User: What surface of the target does this 70-residue minibinder cover? The target is a lipoprotein from an unclassified Pedobacter, possibly just one domain of it.

Target: MKRTIYLWLVCTLAFACVKSEDGMSQEKLEAIRATKTGGETKRLMMKNEYIDVDLEKLNKEINDHSKTKYQKPELAKARAVLYRFYNHVRLEGDQYVCSLKSADEINISDKFFKYLMDGQKKGNEEIKKMKAKDPNMELPQITPEYLQALLQ

Starting binder: MDENLSPEEQEEQASENLSVIPQDAKSGIKGKSKEEALRRLYRKRRVAKELGSPFLFAIEWYIREYEEEE

The predicted pose of the binder on its target:
């Protein structure tokens, strides 16, 4: 009975270890190291830690105008998540397309991943409406410069 | 402070909290007055700038729509 429990735990841990091998390419790690700031967002990216953003705390931090970004740890977590997520997003025609299949691919909470995916889908629907009114509207590319700015 | 909110106001505040991260620019402003819609859009713009959301352009597009209404 107790041996059976240990076998299940070992199998679970093995799957978790395999998952961590897909976290970060050497090219992405080199880009992060080249970033000159040493802030909390950079730290989270270098360690590829699991991130779960508390939206209520984030909202309070954003509304606290007496603090600098270095005093806003939930904001740093959110920016690290955006960095991870938008590394897998491209502008294809007039639609943003994410290649991620699950939150586990970028080591973030399921709730926050769903929030980002749902938000992108709704944003793409709104882009169709905007283009109908303004056919010459330009859409921003997800550039390396944009991604580097998230780490600042 | 926030503990004195009515159930309807509590639900609305929770919806606003859930919309802090990049989502469609129009979330939470449908059916509002011009003044209230712009107030919410200005908050979304500030949040998007602090987060680095790539949907900032959409928020600014709707701000222009509402400011030019009339």
């Amino acid at each position: 009975m107790k041996r059976t429990i240990y076998l299940w735990l070992v199998c679970t841990l093995a799957f978790a270890c395999v998952k961590s091998e897909d976290g970060m390419s050497q090219e992405k790690l080199e880009a992060i190291r080249a970033t000159k700031t040493g802030g909390e967002t950079k730290r989270l990216m270098m360690k590829n830690e699991y991130i779960d953003v508390d939206l209520e705390k984030l909202n309070k931090e954003i509304n606290d105008h007496s603090k600098t970004k270095y005093q806003k740890p939930e904001l740093a977590k959110a920016r690290a998540v955006l960095y991870r997520f938008y590394n897998h997003v491209r502008l294809e025609g007039d639609q943003y397309v994410c290649s991620l299949k699950s939150a586990d691919e970028i080591n973030i909470s399921d709730k926050f991943f769903k929030y980002l995916m749902d938000g992108q889908k709704k944003g793409n629907e709104e882009i169709k409406k905007m283009k109908a009114k303004d056919p010459n509207m330009e859409l921003p590319q997800i550039t390396p410069e944009y991604l580097q700015a998230l780490l600042q | 402070m926030d503990e004195n909110l009515s159930p309807e106001e509590q639900e609305e505040q929770a919806s606003e909290n859930l919309s802090v991260i990049p989502q469609d620019a129009k979330s939470g402003i449908k059916g509002k007055s011009k003044e209230e819609a712009l107030r919410r859009l200005y908050r979304k713009r500030r949040v998007a700038k602090e987060l680095g959301s790539p949907f900032l352009f959409a928020i600014e597009w709707y701000i222009r729509e509402y400011e030019e209404e009339e």

Expert: It covers a largely helical face. The target offers nonpolar side chains such as L58, I62, I127 and M130, the tyrosines Y86, Y96, Y115 and Y146, and charged residues such as K122 and E126. All structures and effects on binding here come from computation, not from experiment. Swapped residues always belong to the binder, and the partners they touch to the target. Each candidate is compared with the parent sequence, the best design so far.

User: Take K26Y, E50H and G52W. K26 touches E126, while the backbones of E50 and G52 hydrogen-bond to R79 and Y146.

Expert: This candidate is predicted to be severely damaging, and no reliable binding arrangement emerges. Tryptophan may not fit where glycine brings the backbone close to the target, though any of the swaps could be responsible.

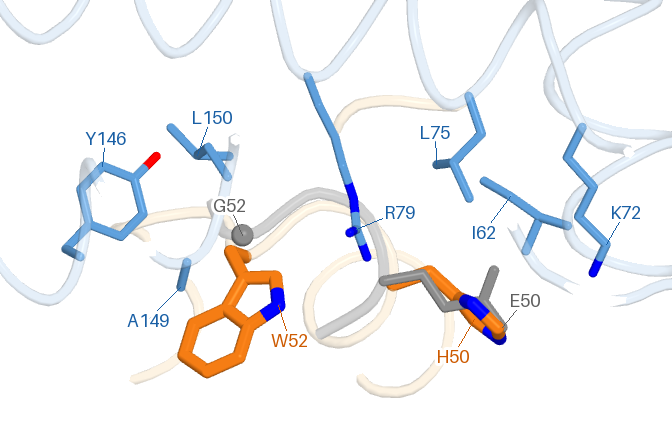
G52W and E50H near target R79 and Y146, with old side chains gray, new ones orange and target residues blue. Each close-up shows one of several predicted models, with close polar atoms joined by dashes; the text counts only contacts that most of the models share.

User: What about V20A with D24V? V20 touches L58 and makes a backbone hydrogen bond to Y115; D24 lies against K122 and the like-charged E126.

Expert: The pair is predicted to be tolerated, without improving on the parent sequence. Neither new residue holds a steady contact. Perhaps the old contacts matter little, or relief of charge repulsion offsets their loss.

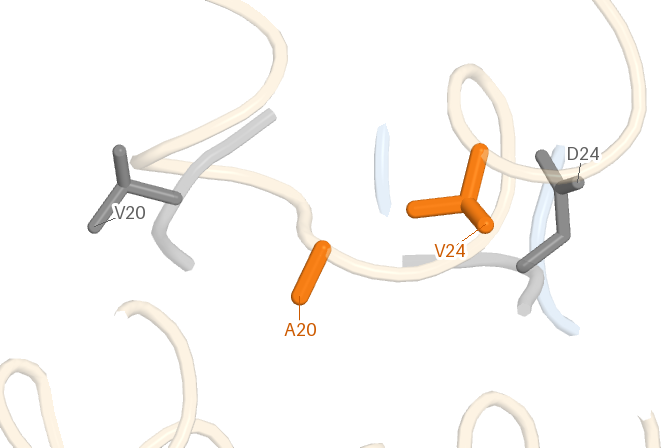
D24V and V20A, with no target residue close enough to draw.

User: Suppose D24V comes with E50R and L51F. Besides the D24 and E50 contacts, that affects L51, which rests against L58 and L75.

Expert: Affinity is expected to fall sharply, and the complex cannot be modelled with confidence. Since D24V appears in a tolerated pair, suspicion falls on the added positive charge near target R79 or the bulkier ring at 51.

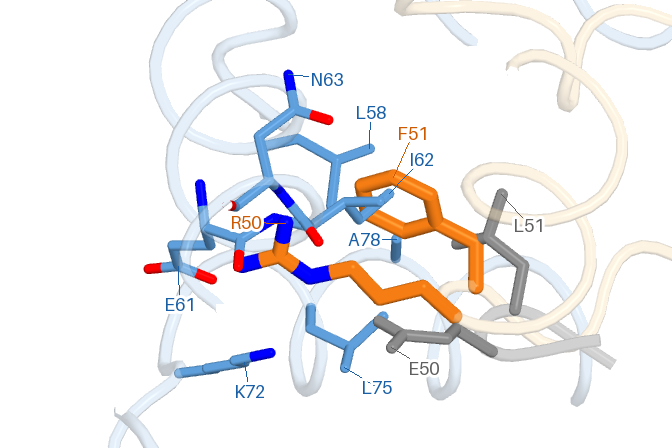
L51F and E50R overlaid on the parent complex, near target L58, K72 and L75.

User: And V20L, L51E and P54E? V20 and L51 both touch L58, and P54 sits among Y86, I142 and Y146.

Expert: They are predicted to be highly damaging, leaving no dependable placement for the binder. Two acids in largely nonpolar surroundings probably carry a heavy cost in shedding water.

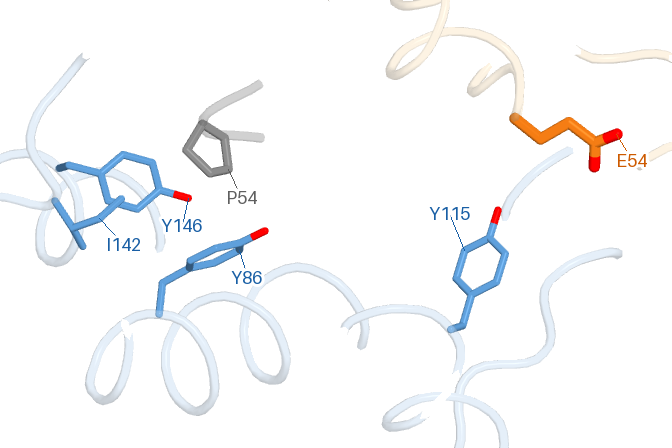
P54E overlaid on the parent complex, near target Y86, I142 and Y146.

User: How do V47G and S53R fare? V47 contacts I62, and S53 only grazes L82 and Y146.

Expert: A large reduction in affinity is expected. The binder shifts, G47 scarcely reaches I62, and R53 finds no steady partner. Glycine removes a nonpolar contact and may also loosen the binder's third helix.

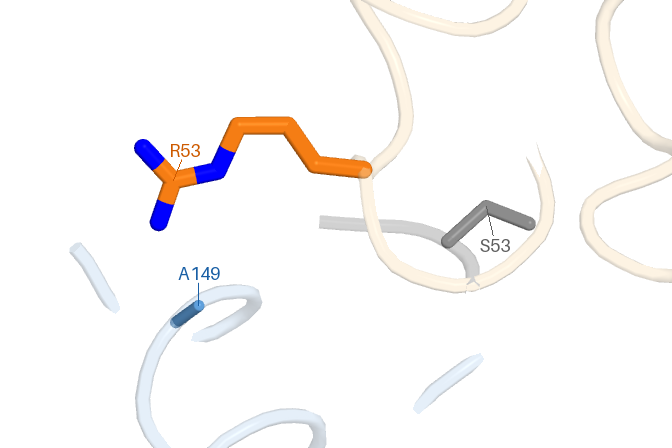
S53R near target A149.

User: Consider V20T, I21E and L51V. V20 and I21 make backbone hydrogen bonds to Y115, I21 also touches F112 and L116, and L51 meets L58 and L75.

Expert: This set is expected to reduce affinity. The binder repositions, with T20 brushing Y115, E21 against G119 and V51 against L82. Trading isoleucine for an acid plausibly gives up useful nonpolar burial.

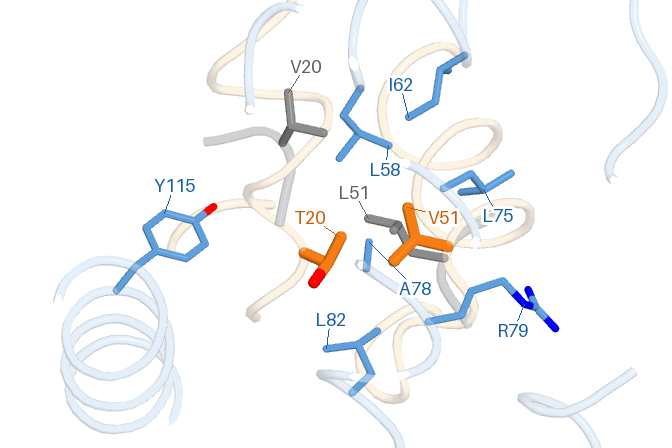
L51V and V20T near target L58, L82 and Y115.

User: What happens with S27P, F57W and W61E? S27 has no steady partner, F57 nestles among I127, M137, L139 and P140, and W61 covers M130, K133 and M137.

Expert: The combination is predicted to be very damaging, with no trustworthy complex. Tryptophan might overfill the site at 57, or proline might distort the binder; the effects cannot be separated.

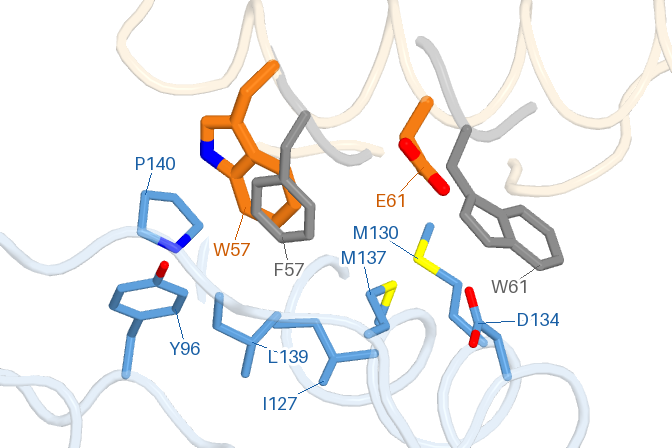
F57W and W61E overlaid on the parent complex, near target I127, M130 and M137.

User: Try K26L, E50K and F57L, at the positions touching E126, R79 and the cluster around L139, respectively.

Expert: These are expected to reduce affinity greatly, and the binder's position becomes uncertain. Lysine at 50 could repel target K72 and R79, while leucine may fill less space than the ring at 57.

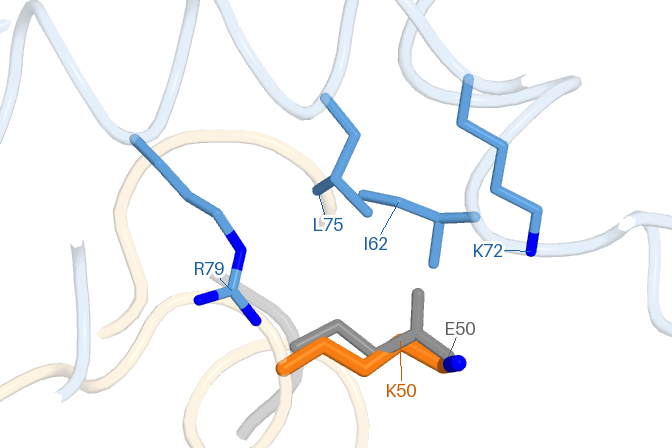
E50K near target K72, L75 and R79.

User: What if E50L and F57L, at those same sites, accompany F55R? F55 contacts Y96 and G123.

Expert: The prediction is again severely damaging, without a credible bound arrangement. Losing two aromatic rings is a plausible cause. Every candidate replacing E50 also fares badly, though always alongside other swaps.

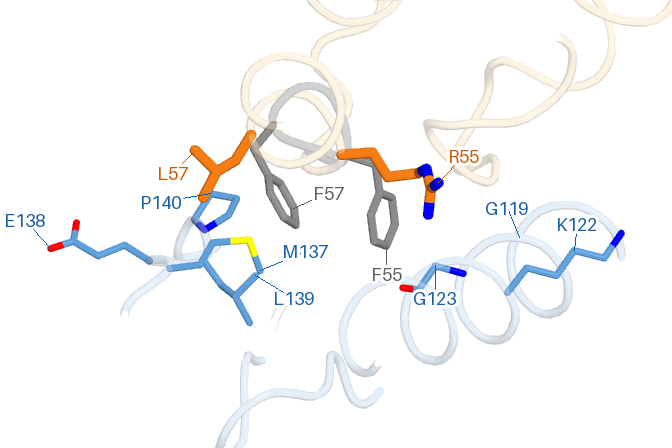
F57L and F55R near target G123, M137 and L139.

User: How about L18P, S19I and I21Y? L18 and S19 only brush L55 and Y115, respectively; I21 touches F112, Y115 and L116.

Expert: Together they are expected to enhance affinity, and this candidate becomes the parent sequence. P18 meets L58, I19 lies against Y115, and Y21 hydrogen-bonds to the L116 backbone while touching G119 and Q120. The binder's N17 also gains a hydrogen bond to Y115. Proline may stiffen the loop while its neighbors improve the fit, but no single swap can take the credit.

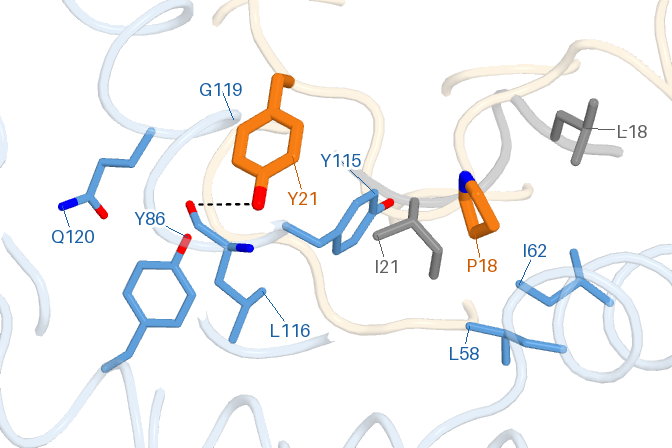
I21Y and L18P near target L58, L116, G119 and Q120.

User: On that parent, what do W61D and E65D do? W61 touches M130, K133 and M137 and hydrogen-bonds to D134; E65 grazes K133.

Expert: They are predicted to be tolerated, and the parent sequence stays. D61 still touches both methionines but sits near the like-charged D134, and D65 has no steady partner. The contacts do not explain so little change, which suggests this edge is forgiving.

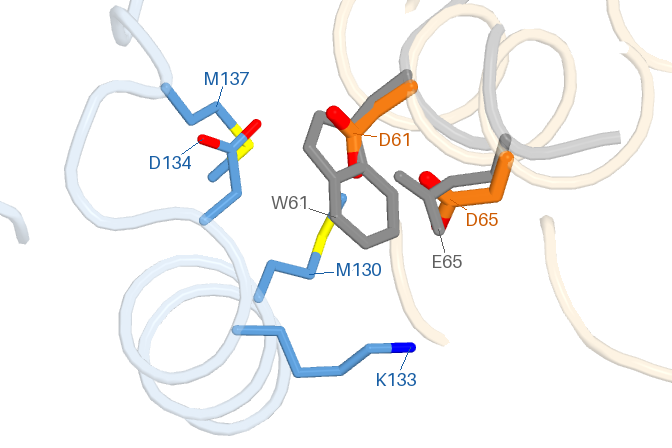
W61D and E65D near target M130, K133, D134 and M137.

User: And A14G with P54I? A14 lightly touches N59, and P54 rests against Y86 and Y146.

Expert: Expect these to reduce predicted affinity. G14 loses its contact, although I54 keeps both tyrosines and adds P140, I142 and a backbone hydrogen bond to Y146. The added flexibility from gaining glycine and losing proline may outweigh those extra contacts.

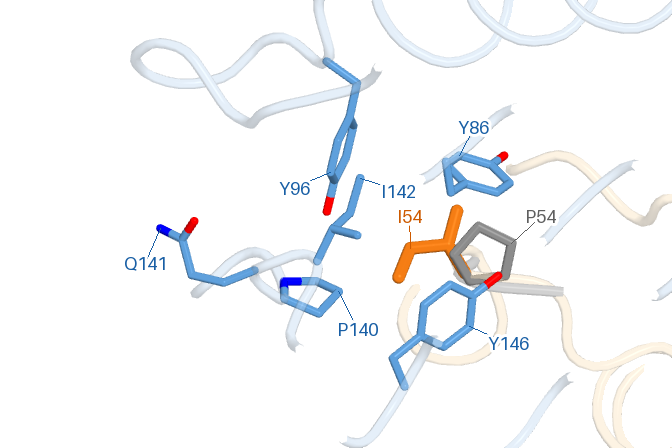
P54I near target Y86, P140, I142 and Y146.

User: Take A14T, Q23Y and L51H. A14 grazes N59, Q23 hydrogen-bonds to the G119 and G123 backbones, and L51 now touches L82, with a backbone hydrogen bond to R79.

Expert: The trio is predicted to be strongly damaging. The binder shifts: T14 brushes Y115, Y23 meets Y96, G123 and I127, and H51 touches L75. The hydrogen bonds from binder positions 17, 21 and 23 disappear, suggesting that the new contacts are a poor exchange.

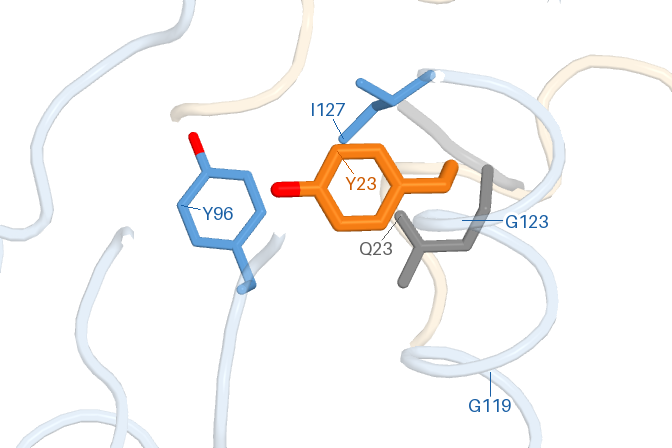
Q23Y near target Y96, G119, G123 and I127.

User: What about S6T and F55Y? S6 has no steady partner, and F55 contacts Y86 and Y96.

Expert: This candidate is predicted to be advantageous and takes over as the parent sequence. T6 makes no steady contact, and Y55 keeps Y96 but not Y86. Elsewhere, binder Q13 replaces binder R43 in hydrogen-bonding to N63, and binder E50 gains contact with I62. Small adjustments across the interface may help, but the local contacts offer no clear explanation.

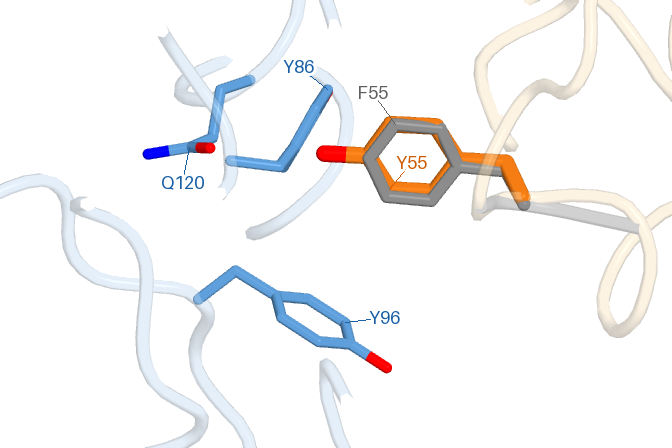
F55Y near target Y86, Y96 and Q120.

User: Then I19L, Q23E and F57M? I19 touches Y115, Q23 bonds to the G119 and G123 backbones, and F57 contacts Y96, I127, L139 and P140.

Expert: A steep drop in affinity is expected. L19 loses Y115, E23 only skims K122 and E126, and M57 keeps just L139 and P140. Glutamate lacks glutamine's hydrogen-bond donor, and methionine lacks a broad ring, so several losses probably add up.

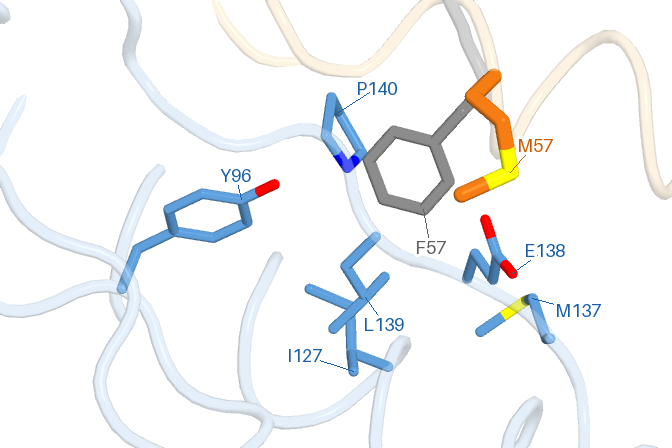
F57M near target Y96, I127, L139 and P140.

User: How do P18L, Y21S and Y55F compare? P18 touches L55 and L58, Y21 bonds to the L116 backbone, and Y55 contacts Y96.

Expert: They are predicted to be very damaging. L18 adds Y115 and F55 regains Y86, but S21 trades L116 and Q120 for a hydrogen bond to the G119 backbone. Binder Q13 and E16 lose their bonds to N63 and N59. The shorter side chain at 21 and a looser loop may both contribute.

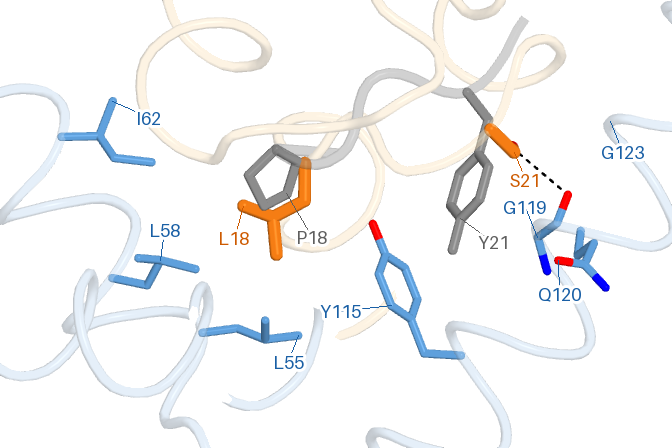
P18L and Y21S near target L58, Y115 and G119.

User: Consider Y21H, Q23S and P54E. Y21 and Q23 hydrogen-bond to the target's backbone, while P54 lies against Y86 and Y146.

Expert: These are expected to reduce affinity substantially. H21 touches Y115 and G119, S23 grazes K122, and neither retains those hydrogen bonds, perhaps for lack of reach. E54 places a charge among Y86, I142 and Y146, which probably suits them poorly.

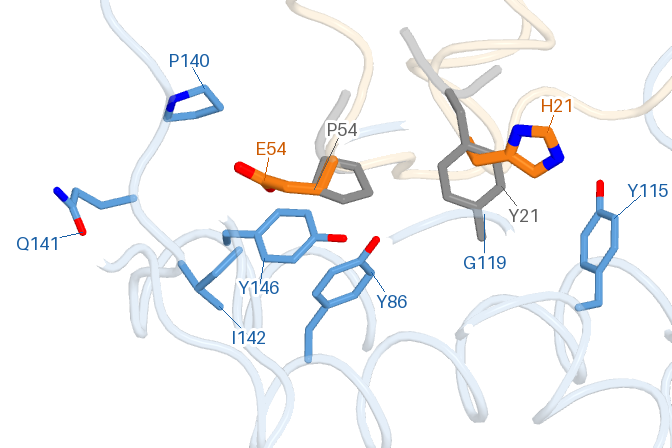
Y21H and P54E near target Y86, Y115, G119 and Y146.

User: And L51F with A58Y? L51 touches A78 and L82, and A58 touches M130.

Expert: The pair is predicted to be highly damaging. F51 adds L58 and I62, while Y58 hydrogen-bonds to E126 and reaches I127 and M137. However, binder Q13, E16 and P18 lose contacts, so the larger rings may push the binder out of its fit.

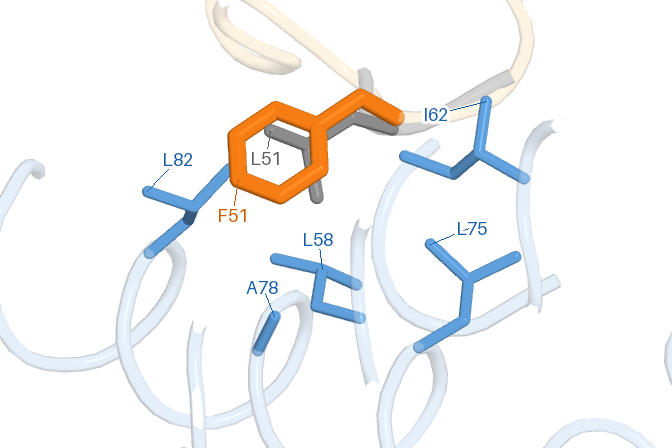
L51F near target L58, I62, A78 and L82.

User: Which design comes out best, and what does this target want?

Expert: The best carries S6T, L18P, S19I, I21Y and F55Y. It is expected to enhance affinity greatly over the start, and its interface is modelled with confidence.

Final binder: MDENLTPEEQEEQASENPIVYPQDAKSGIKGKSKEEALRRLYRKRRVAKELGSPYLFAIEWYIREYEEEE

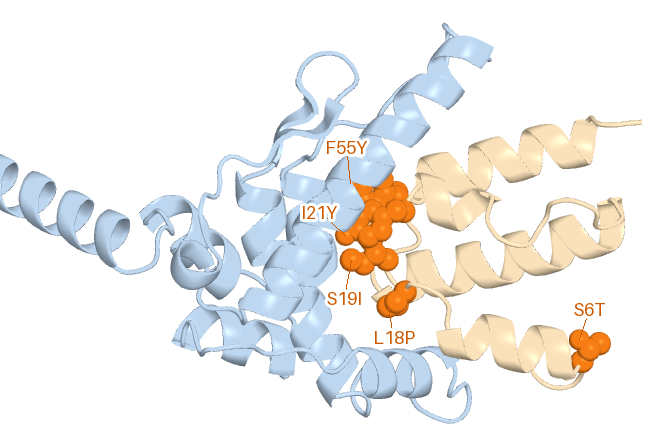
The final complex, target pale blue and binder pale orange, with side chains that differ from the start as orange spheres.

The predictions favor a binder loop with P18 against target L55 and L58, a nonpolar I19 against Y115, and Y21 reaching the L116 backbone. Binder Q23 supplies an amide for the backbone at G119 and G123.

Across the nonpolar surface, they favor moderate aliphatic side chains at binder 47 and 51, facing I62 and L82, and a small residue at 58, facing M130. Binder G52 and P54 fit beside Y146, while the rings of Y55 and F57 cover Y96 and the patch around I127 and L139. An acid at binder 50 pairs with target K72. Positions 20, 24, 61 and 65 appear more forgiving.

The predictions argue against charge at 51 or 54, glycine in the binder's helices, extra bulk at 51, 52 or 58, and losing the hydrogen bonds from 21 and 23. Because the swaps come in groups, these preferences remain inferences, and more contacts alone do not mean stronger predicted binding.